Minibinder design against a Bacillaceae RNA 2',3'-cyclic phosphodiesterase

A loop histidine, with aromatic and aliphatic side chains nearby, marks the binding site on this target, an RNA 2',3'-cyclic phosphodiesterase from Bacillaceae. Structures and binding outcomes here are all computed, not measured.

Target sequence: MGIHYFLAVRIPVRQSEAIHHFIRGKDRLSFKRWVHPLDYHITLAFLGEPPEDSHLIHLMGALADKIEGKFPPFSLEFESIHTFGHQDSPRILWLGVQASDALADLREQIYSQCIKNGFKLDSKPFVPHITLARKWDSKAPYTGVQAGDGLKIPPFEAASFELLQTHPERTPKYETVRSFQLMKAGSK

Starting binder, 65 residues: MSAYDKFVELYKEWKQSDDIDGEEVREYALENFPNEFKQFKFELDVDEDDEDVIDDFFLYLKEGL

Co-folded model of the target and the binder:
């Protein structure tokens, strides 16, 4: 297994715990692999294995110069539970976020810096999401997540984004290599 | 014909007959959509020996996640 890098917004511990308690409380969800709540995130750019170490160093410098401390923090609101894959046997269970011009703009600026610094990225449209579980694991069909007393997770302020490194043998498995702080409140 | 249209043709041929093996479809995907395939493997936590990889990647390209 290679070492992979990606840029992401982490979900704060309080929201992650609430999401986790809600989704694990559902009796009928039978997924093979569950994401640890400390690993919940929104991926902004998947970098993979860099061609050379200098590519990451140059990218980090560019992110620090062009984005860190200059992009204003913004609120993110959670949306609903979705799936990817076949409806009866989904491959991914994921939580959406409400449309955010700020998140899209931050991602576009980060994506541009990645391209400028020699990274080749997935070109599909950005669909922000939080993966909760992978690979349905039952002969019974997936029937959805019941709304009941529903997912009521308060919004959070995105005040940083992270360069993360994968460690497949760990739980939780993502290490913060560098944190990039957004503009501080009350900056004068 | 776009690379996507050709991939769809190969995928359908593979599902309908024995004339195209899955490795041929996989190789076409890797050659023509390498960046999408890398992110797909990360998103789905895919192993090389997963039987459903080609089916899942077809959905990934079609639906976009």
């Amino acid at each position: 297994m290679g070492i992979h890098y990606f840029l992401a917004v982490r979900i704060p511990v309080r929201q992650s715990e609430a999401i986790h308690h809600f989704i694990r409380g559902k009796d009928r969800l039978s997924f093979k692999r569950w994401v640890h709540p400390l690993d919940y995130h929104i991926t902004l750019a998947f970098l993979g294995e860099p061609p050379e170490d200098s590519h990451l160093i140059h990218l980090m410098g560019a992110l620090a110069d062009k984005i860190e401390g200059k992009f204003p923090p913004f609120s993110l609101e959670f949306e609903s539970i979705h799936t990817f894959g076949h409806q009866d046997s989904p491959r991914i269970l994921w939580l959406g976020v409400q449309a955010s011009d700020a998140l899209a703009d931050l991602r576009e600026q980060i994506y541009s810096q990645c391209i400028k610094n020699g990274f080749k990225l997935d070109s599909k449209p950005f669909v922000p999401h939080i993966t909760l579980a992978r690979k349905w694991d039952s002969k019974a069909p997936y029937t959805g997540v019941q709304a009941g007393d529903g997912l009521k997770i308060p919004p959070f302020e995105a005040a940083s984004f992270e360069l993360l490194q994968t460690h497949p043998e760990r739980t939780p498995k993502y290490e913060t290599v560098r944190s990039f702080q957004l503009m501080k409140a009350g900056s004068k | 014909m776009s690379a996507y249209d050709k991939f769809v043709e190969l995928y359908k041929e593979w599902k309908q007959s024995d004339d195209i093996d899955g490795e041929e479809v996989r190789e076409y995907a890797l050659e023509n959509f390498p960046n999408e395939f890398k992110q797909f493997k990360f998103e789905l936590d895919v192993d090389e020996d997963d039987e459903d990889v080609i089916d899942d990647f077809f959905l990934y390209l079609k639906e976009g996640l």

From helix 3 of the binder, Glu43 hydrogen-bonds to that histidine, target His129, while Phe42 rests against target Phe6 and Phe46. Binder Leu44, Leu59, Tyr60 and Leu65 gather around target Phe84, and binder Asp45, Asp50 and Asp56 pair with basic target residues. Each step changes the parent, meaning the best design so far.

1. Following E43H/D56W/Y60D/G64D, the target is predicted to be bound far worse than by the parent. In the parent, Glu43 bonds to target His129, Asp56 pairs with target Arg91, Tyr60 bonds to target Asp122 and Lys124, and Gly64 only grazes the surface. The variant cannot be placed reliably, so its contacts offer no explanation and no single change can be blamed.

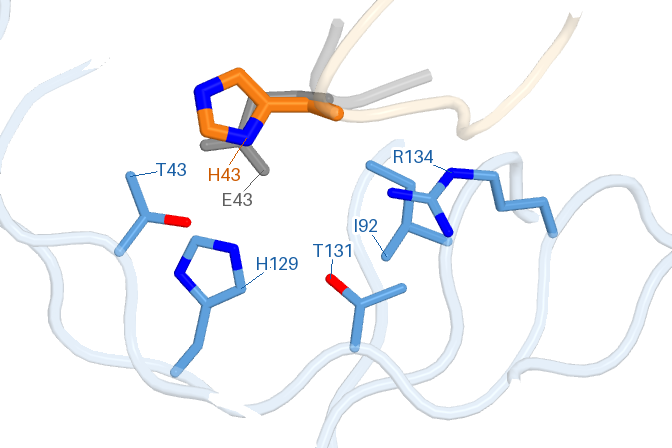
E43H, with the old side chain in gray, the new one in orange and target residues, including His129, Thr131 and Arg134, in blue. In every panel, a dashed line is a polar contact in that particular model; the text follows the consensus of the predictions, so the two can differ.

2. Carrying F42Y, the modelled complex appears far less stable than the parent's. The ring still lies against target Phe6 and Phe46, and its hydroxyl adds a hydrogen bond to target Tyr174. Burying a polar group in this aromatic pocket may cost more than the new bond returns.

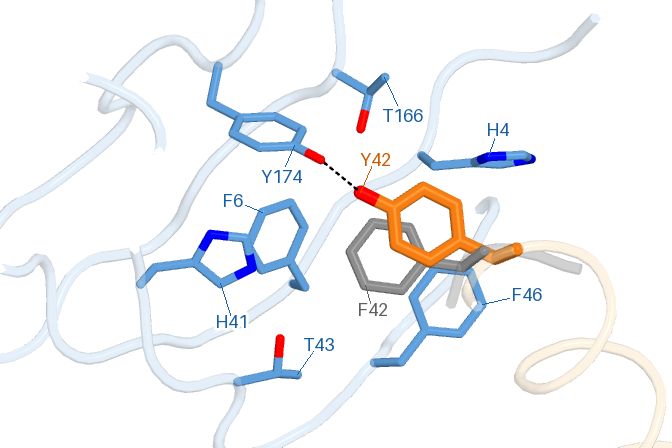
F42Y beside target Phe6, Phe46 and Tyr174.

3. Against the target, the N35V/D47K/D56Q/L59Q variant is predicted to perform far worse than the parent. Binder Val35 loses asparagine's bond to the backbone of target Leu121, Gln56 gives up the salt bridge to target Arg91, and Lys47 brings positive charge near target Arg33. Binder Gln59 gains a bond to the backbone of target Gly85, but Glu36 releases target Ser123. Poorer charge matching and lost bonds may both contribute.

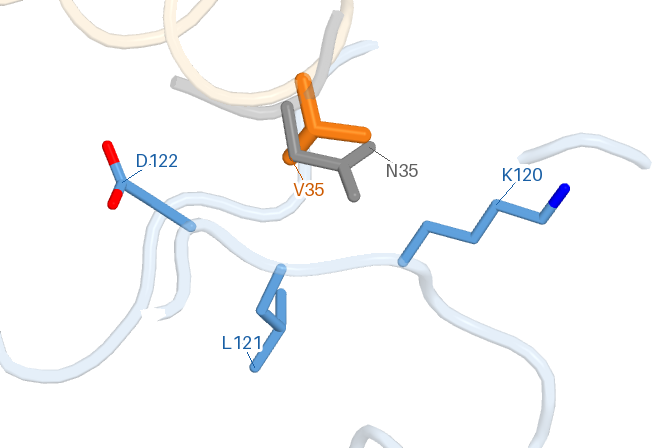
N35V with target Lys120, Leu121 and Asp122.

4. With E36D, this binder is expected to grip the target far worse. Glutamate hydrogen-bonds to both the side chain and the backbone of target Ser123. Aspartate, one carbon shorter, makes neither bond yet stays near the negative target Asp122, apparently keeping the repulsion without the compensation.

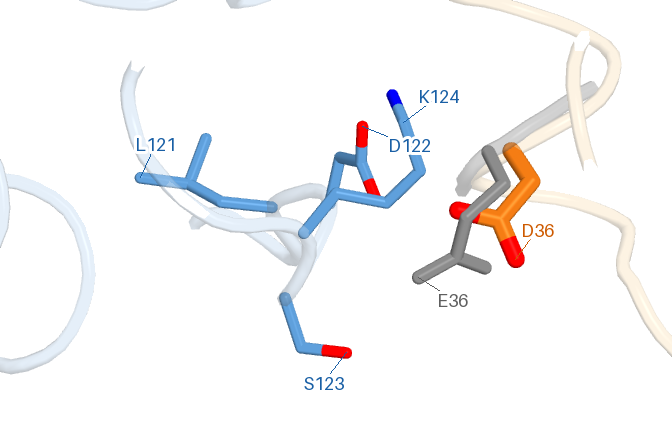
E36D near target Asp122 and Ser123.

5. Versus the parent, Q39K is predicted to bind worse. Lysine keeps glutamine's contacts with target Phe46 and Asp122 and adds a salt bridge to the latter. However, binder Tyr60 trades its side-chain bonds to target Asp122 and Lys124 for a backbone bond, suggesting that the new pair disturbs an existing network.

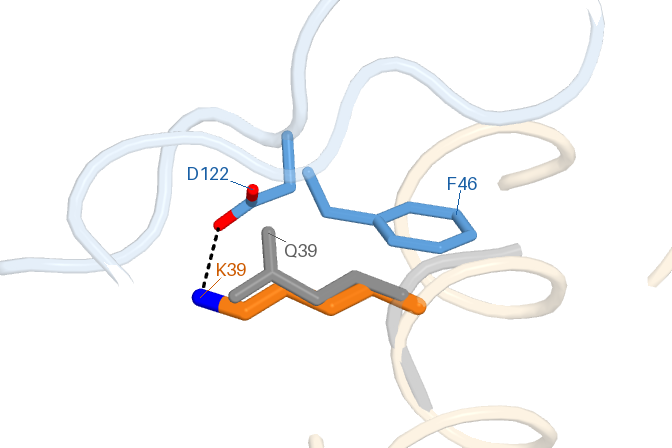
Q39K with target Phe46 and Asp122.

6. L65Y seems, in the prediction, to hurt binding. Like leucine, tyrosine sits against target Phe84, Ile92, Trp94 and His129, and it adds hydrogen bonds to target His129 and Thr131. Binder Tyr60 meanwhile loses its bond to target Lys124. This largely nonpolar pocket may suit a smaller aliphatic side chain better.

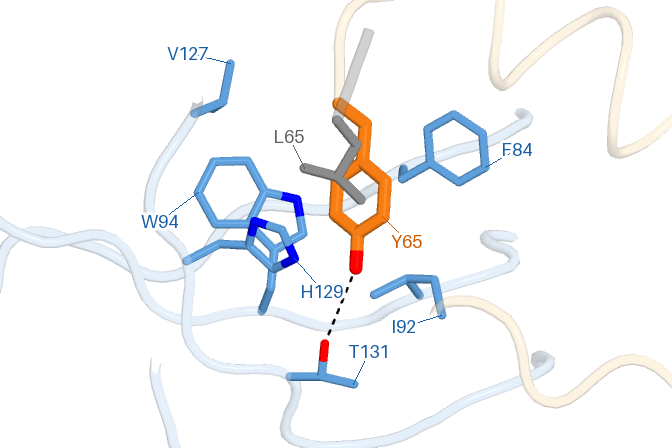
L65Y among target Phe84, Trp94, His129 and Thr131.

7. Following F42W, the target is expected to be bound better than by the parent. Tryptophan keeps phenylalanine's contacts with target Phe6 and Phe46 and also reaches target His4 and Thr43. The larger ring probably fills the pocket more completely, although binder Asp56 packs less closely against target Arg91. F42W is carried forward.

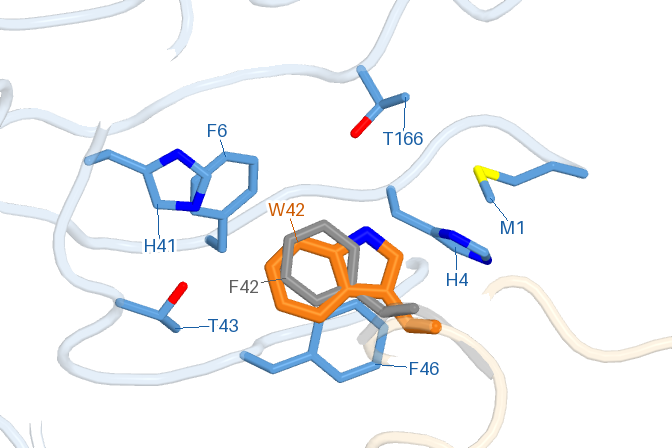
F42W among target His4, Phe6, Thr43 and Phe46.

8. Carrying N35A/K38P/D45E/L65Y, the computed complex appears far less stable than the parent's. Binder Tyr65 lies on target Phe84 and Val127, abandoning leucine's contacts with target Ile92, Trp94 and His129. Binder Glu45 switches from target Arg33 to Arg134 and Lys173, Ala35 keeps the earlier packing, and Glu36 loses its bonds to target Ser123. Proline may also distort helix 3, but these effects cannot be separated.

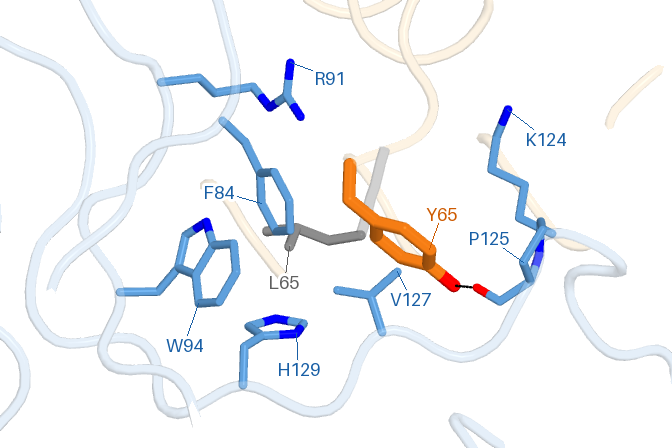
L65Y with target Phe84, Trp94, Val127 and His129.

9. Against the target, the D45E variant is predicted to perform better than the parent. Aspartate forms a salt bridge with target Arg33 alone, whereas glutamate also pairs with target Arg134 and Lys173. Binder Asp47 gains a bridge to target Arg33 as well. The extra length likely lets the carboxylate engage more of this basic cluster. D45E joins the parent.

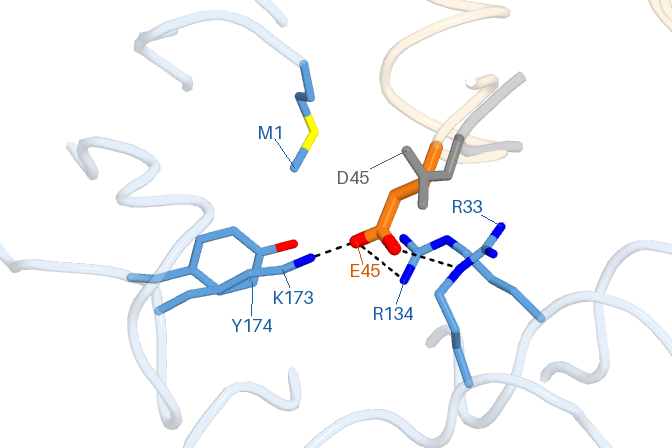
D45E near target Arg33, Arg134 and Lys173.

10. With N35W/Y60W/E63V/L65N, the modelled binder grips the target far worse. Binder Asn65 replaces leucine's nonpolar packing with hydrogen bonds along the target loop, and Trp60 lacks tyrosine's side-chain bonds to target Asp122 and Lys124. Binder Trp35 reaches target Phe46 and Val63 meets target Phe84, while Glu36 loses its bond to the backbone of target Ser123. Vacating the nonpolar pocket is one plausible cause among several.

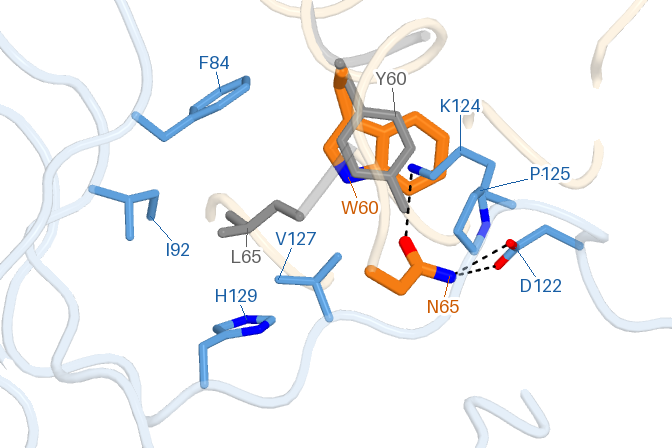
L65N and Y60W with target Phe84, Asp122, Lys124 and His129.

11. Versus the parent, E43W is computed to bind worse. Tryptophan preserves glutamate's hydrogen bond to target His129, adds one to target Thr131 and leans on target Phe84 and Ile92. Nearby, however, the backbone bonds of binder Leu44 and Glu45 are rearranged or lost, and Asp47 no longer pairs with target Arg33. These disturbances may outweigh the local gain in this parent.

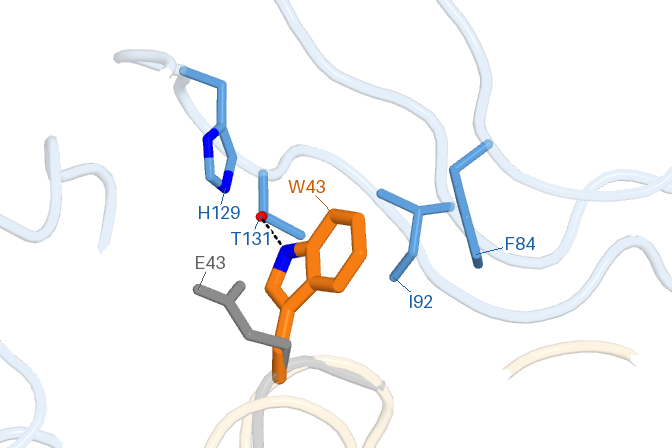
E43W among target Phe84, Ile92, His129 and Thr131.

12. Q39Y seems not to matter for predicted binding. Tyrosine touches target Phe46 and Asp122 just as glutamine does. Shifts elsewhere may cancel out: binder Glu43 gains a salt bridge to target Arg134, for example, while Tyr60 loses a bond to target Lys124. The parent is unchanged.

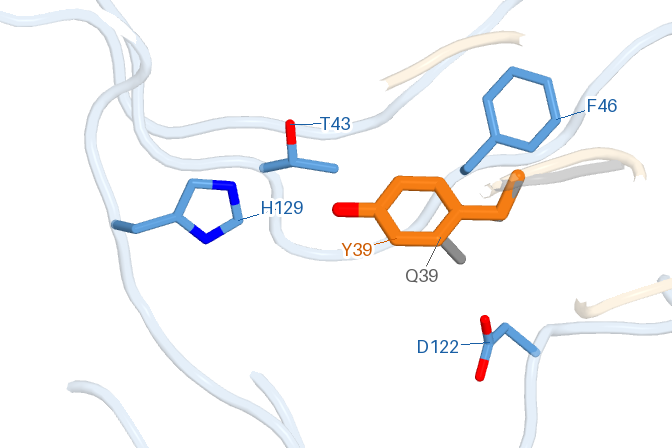
Q39Y beside target Phe46 and Asp122.

13. Following L65I, the target is predicted to be bound about as well as by the parent. Both isomers contact target Phe84, Ile92, Trp94 and His129, so the pocket seems to accept either branching pattern. The parent keeps leucine.

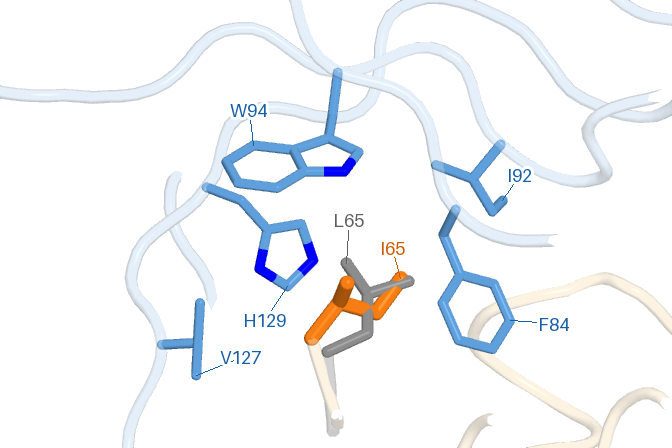
L65I among target Phe84, Ile92, Trp94 and His129.

14. Carrying K38A/Q39Y/E43W/L65I, the modelled complex appears more stable than the parent's. Binder Ala38, like the lysine before it, only brushes target Phe46, and Tyr39 and Trp43 repeat the contacts they make singly. Binder Ile65 shifts from target Ile92 to Val127, and binder Phe40 now meets target Phe84. Since E43W alone is unfavorable and Q39Y and L65I are neutral, the changes may cooperate, perhaps with isoleucine making room for tryptophan. K38A has no separate test, so no single change earns the credit. All four are carried forward.

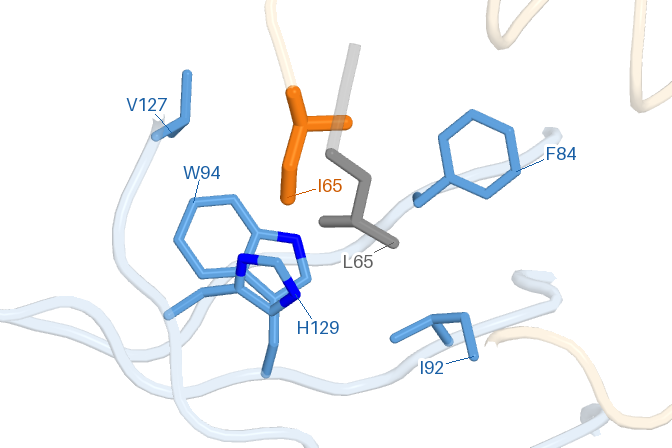
L65I with target Phe84, Ile92, Val127 and His129.

15. Against the target, the N35F/W43F/E45D/L61I variant is expected to perform far worse than the parent. Lacking tryptophan's ring NH, binder Phe43 cannot bond to target His129 or Thr131. Binder Asp45 loses the salt bridge to target Arg33, Phe35 loses the bond to the backbone of target Leu121, and Ile61 makes no lasting contact. The whole binder also shifts, which further obscures the cost of each change.

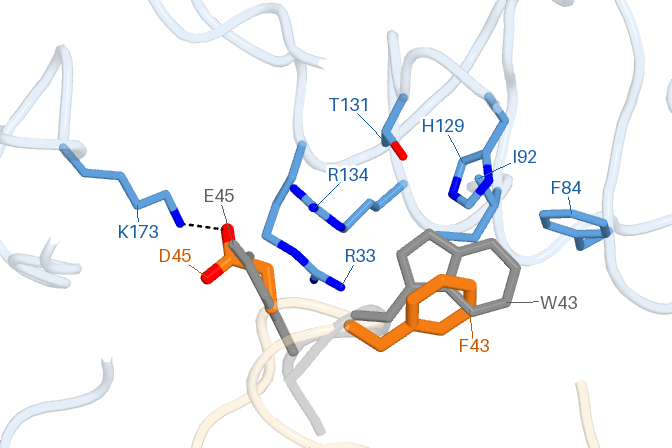
W43F and E45D with target Arg33, His129, Thr131 and Arg134.

16. With E63G, this binder is predicted to grip the target about the same. Both residues bond to target Lys124 through their own backbone, which probably makes the side chain dispensable. The parent is retained.

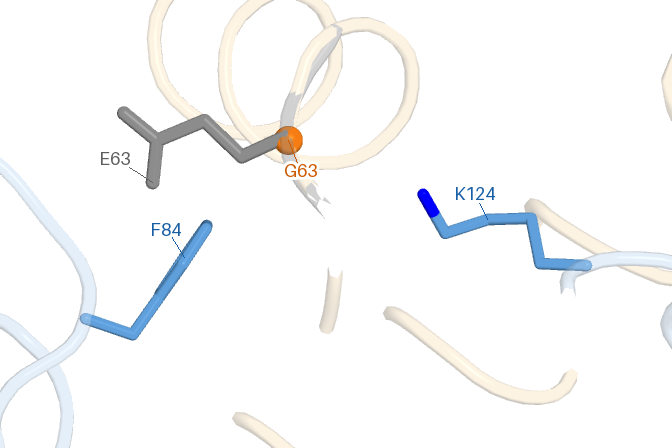
E63G near target Phe84 and Lys124.

The best design is that of step 14. It carries K38A/Q39Y/F42W/E43W/D45E/L65I and is predicted to bind far better than the start, with a confidently modelled interface.

Final sequence: MSAYDKFVELYKEWKQSDDIDGEEVREYALENFPNEFAYFKWWLEVDEDDEDVIDDFFLYLKEGI

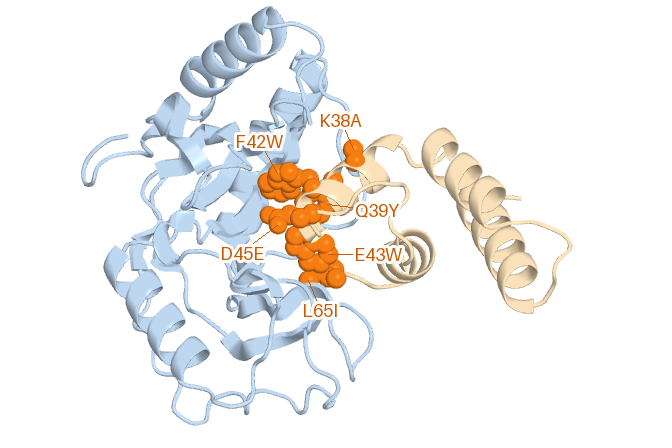
The final complex, with the target in pale blue, the binder in pale orange and side chains that differ from the start as orange spheres.

The predictions favor a binder anchored by helix 3 and the loop after it. Binder position 42 does best with tryptophan against target His4, Phe6 and Phe46. Positions 36 and 45 favor the reach of glutamate, toward target Ser123 and toward target Arg33, Arg134 and Lys173 respectively. Tryptophan at 43 combines packing with bonds to target His129 and Thr131, but is favored only alongside the other changes of step 14.

Around target Phe84, the favored designs keep binder Leu44, Leu59 and Tyr60, with leucine or isoleucine at 65. They also retain binder Asn35 and Asp56, though neither is tested alone, while position 39 tolerates tyrosine and 63 glycine. The predictions argue against shortening the acids at 36 and 45, against lysine at 39, and against tyrosine at 42 or 65, even where these last replacements add a salt bridge or hydrogen bond.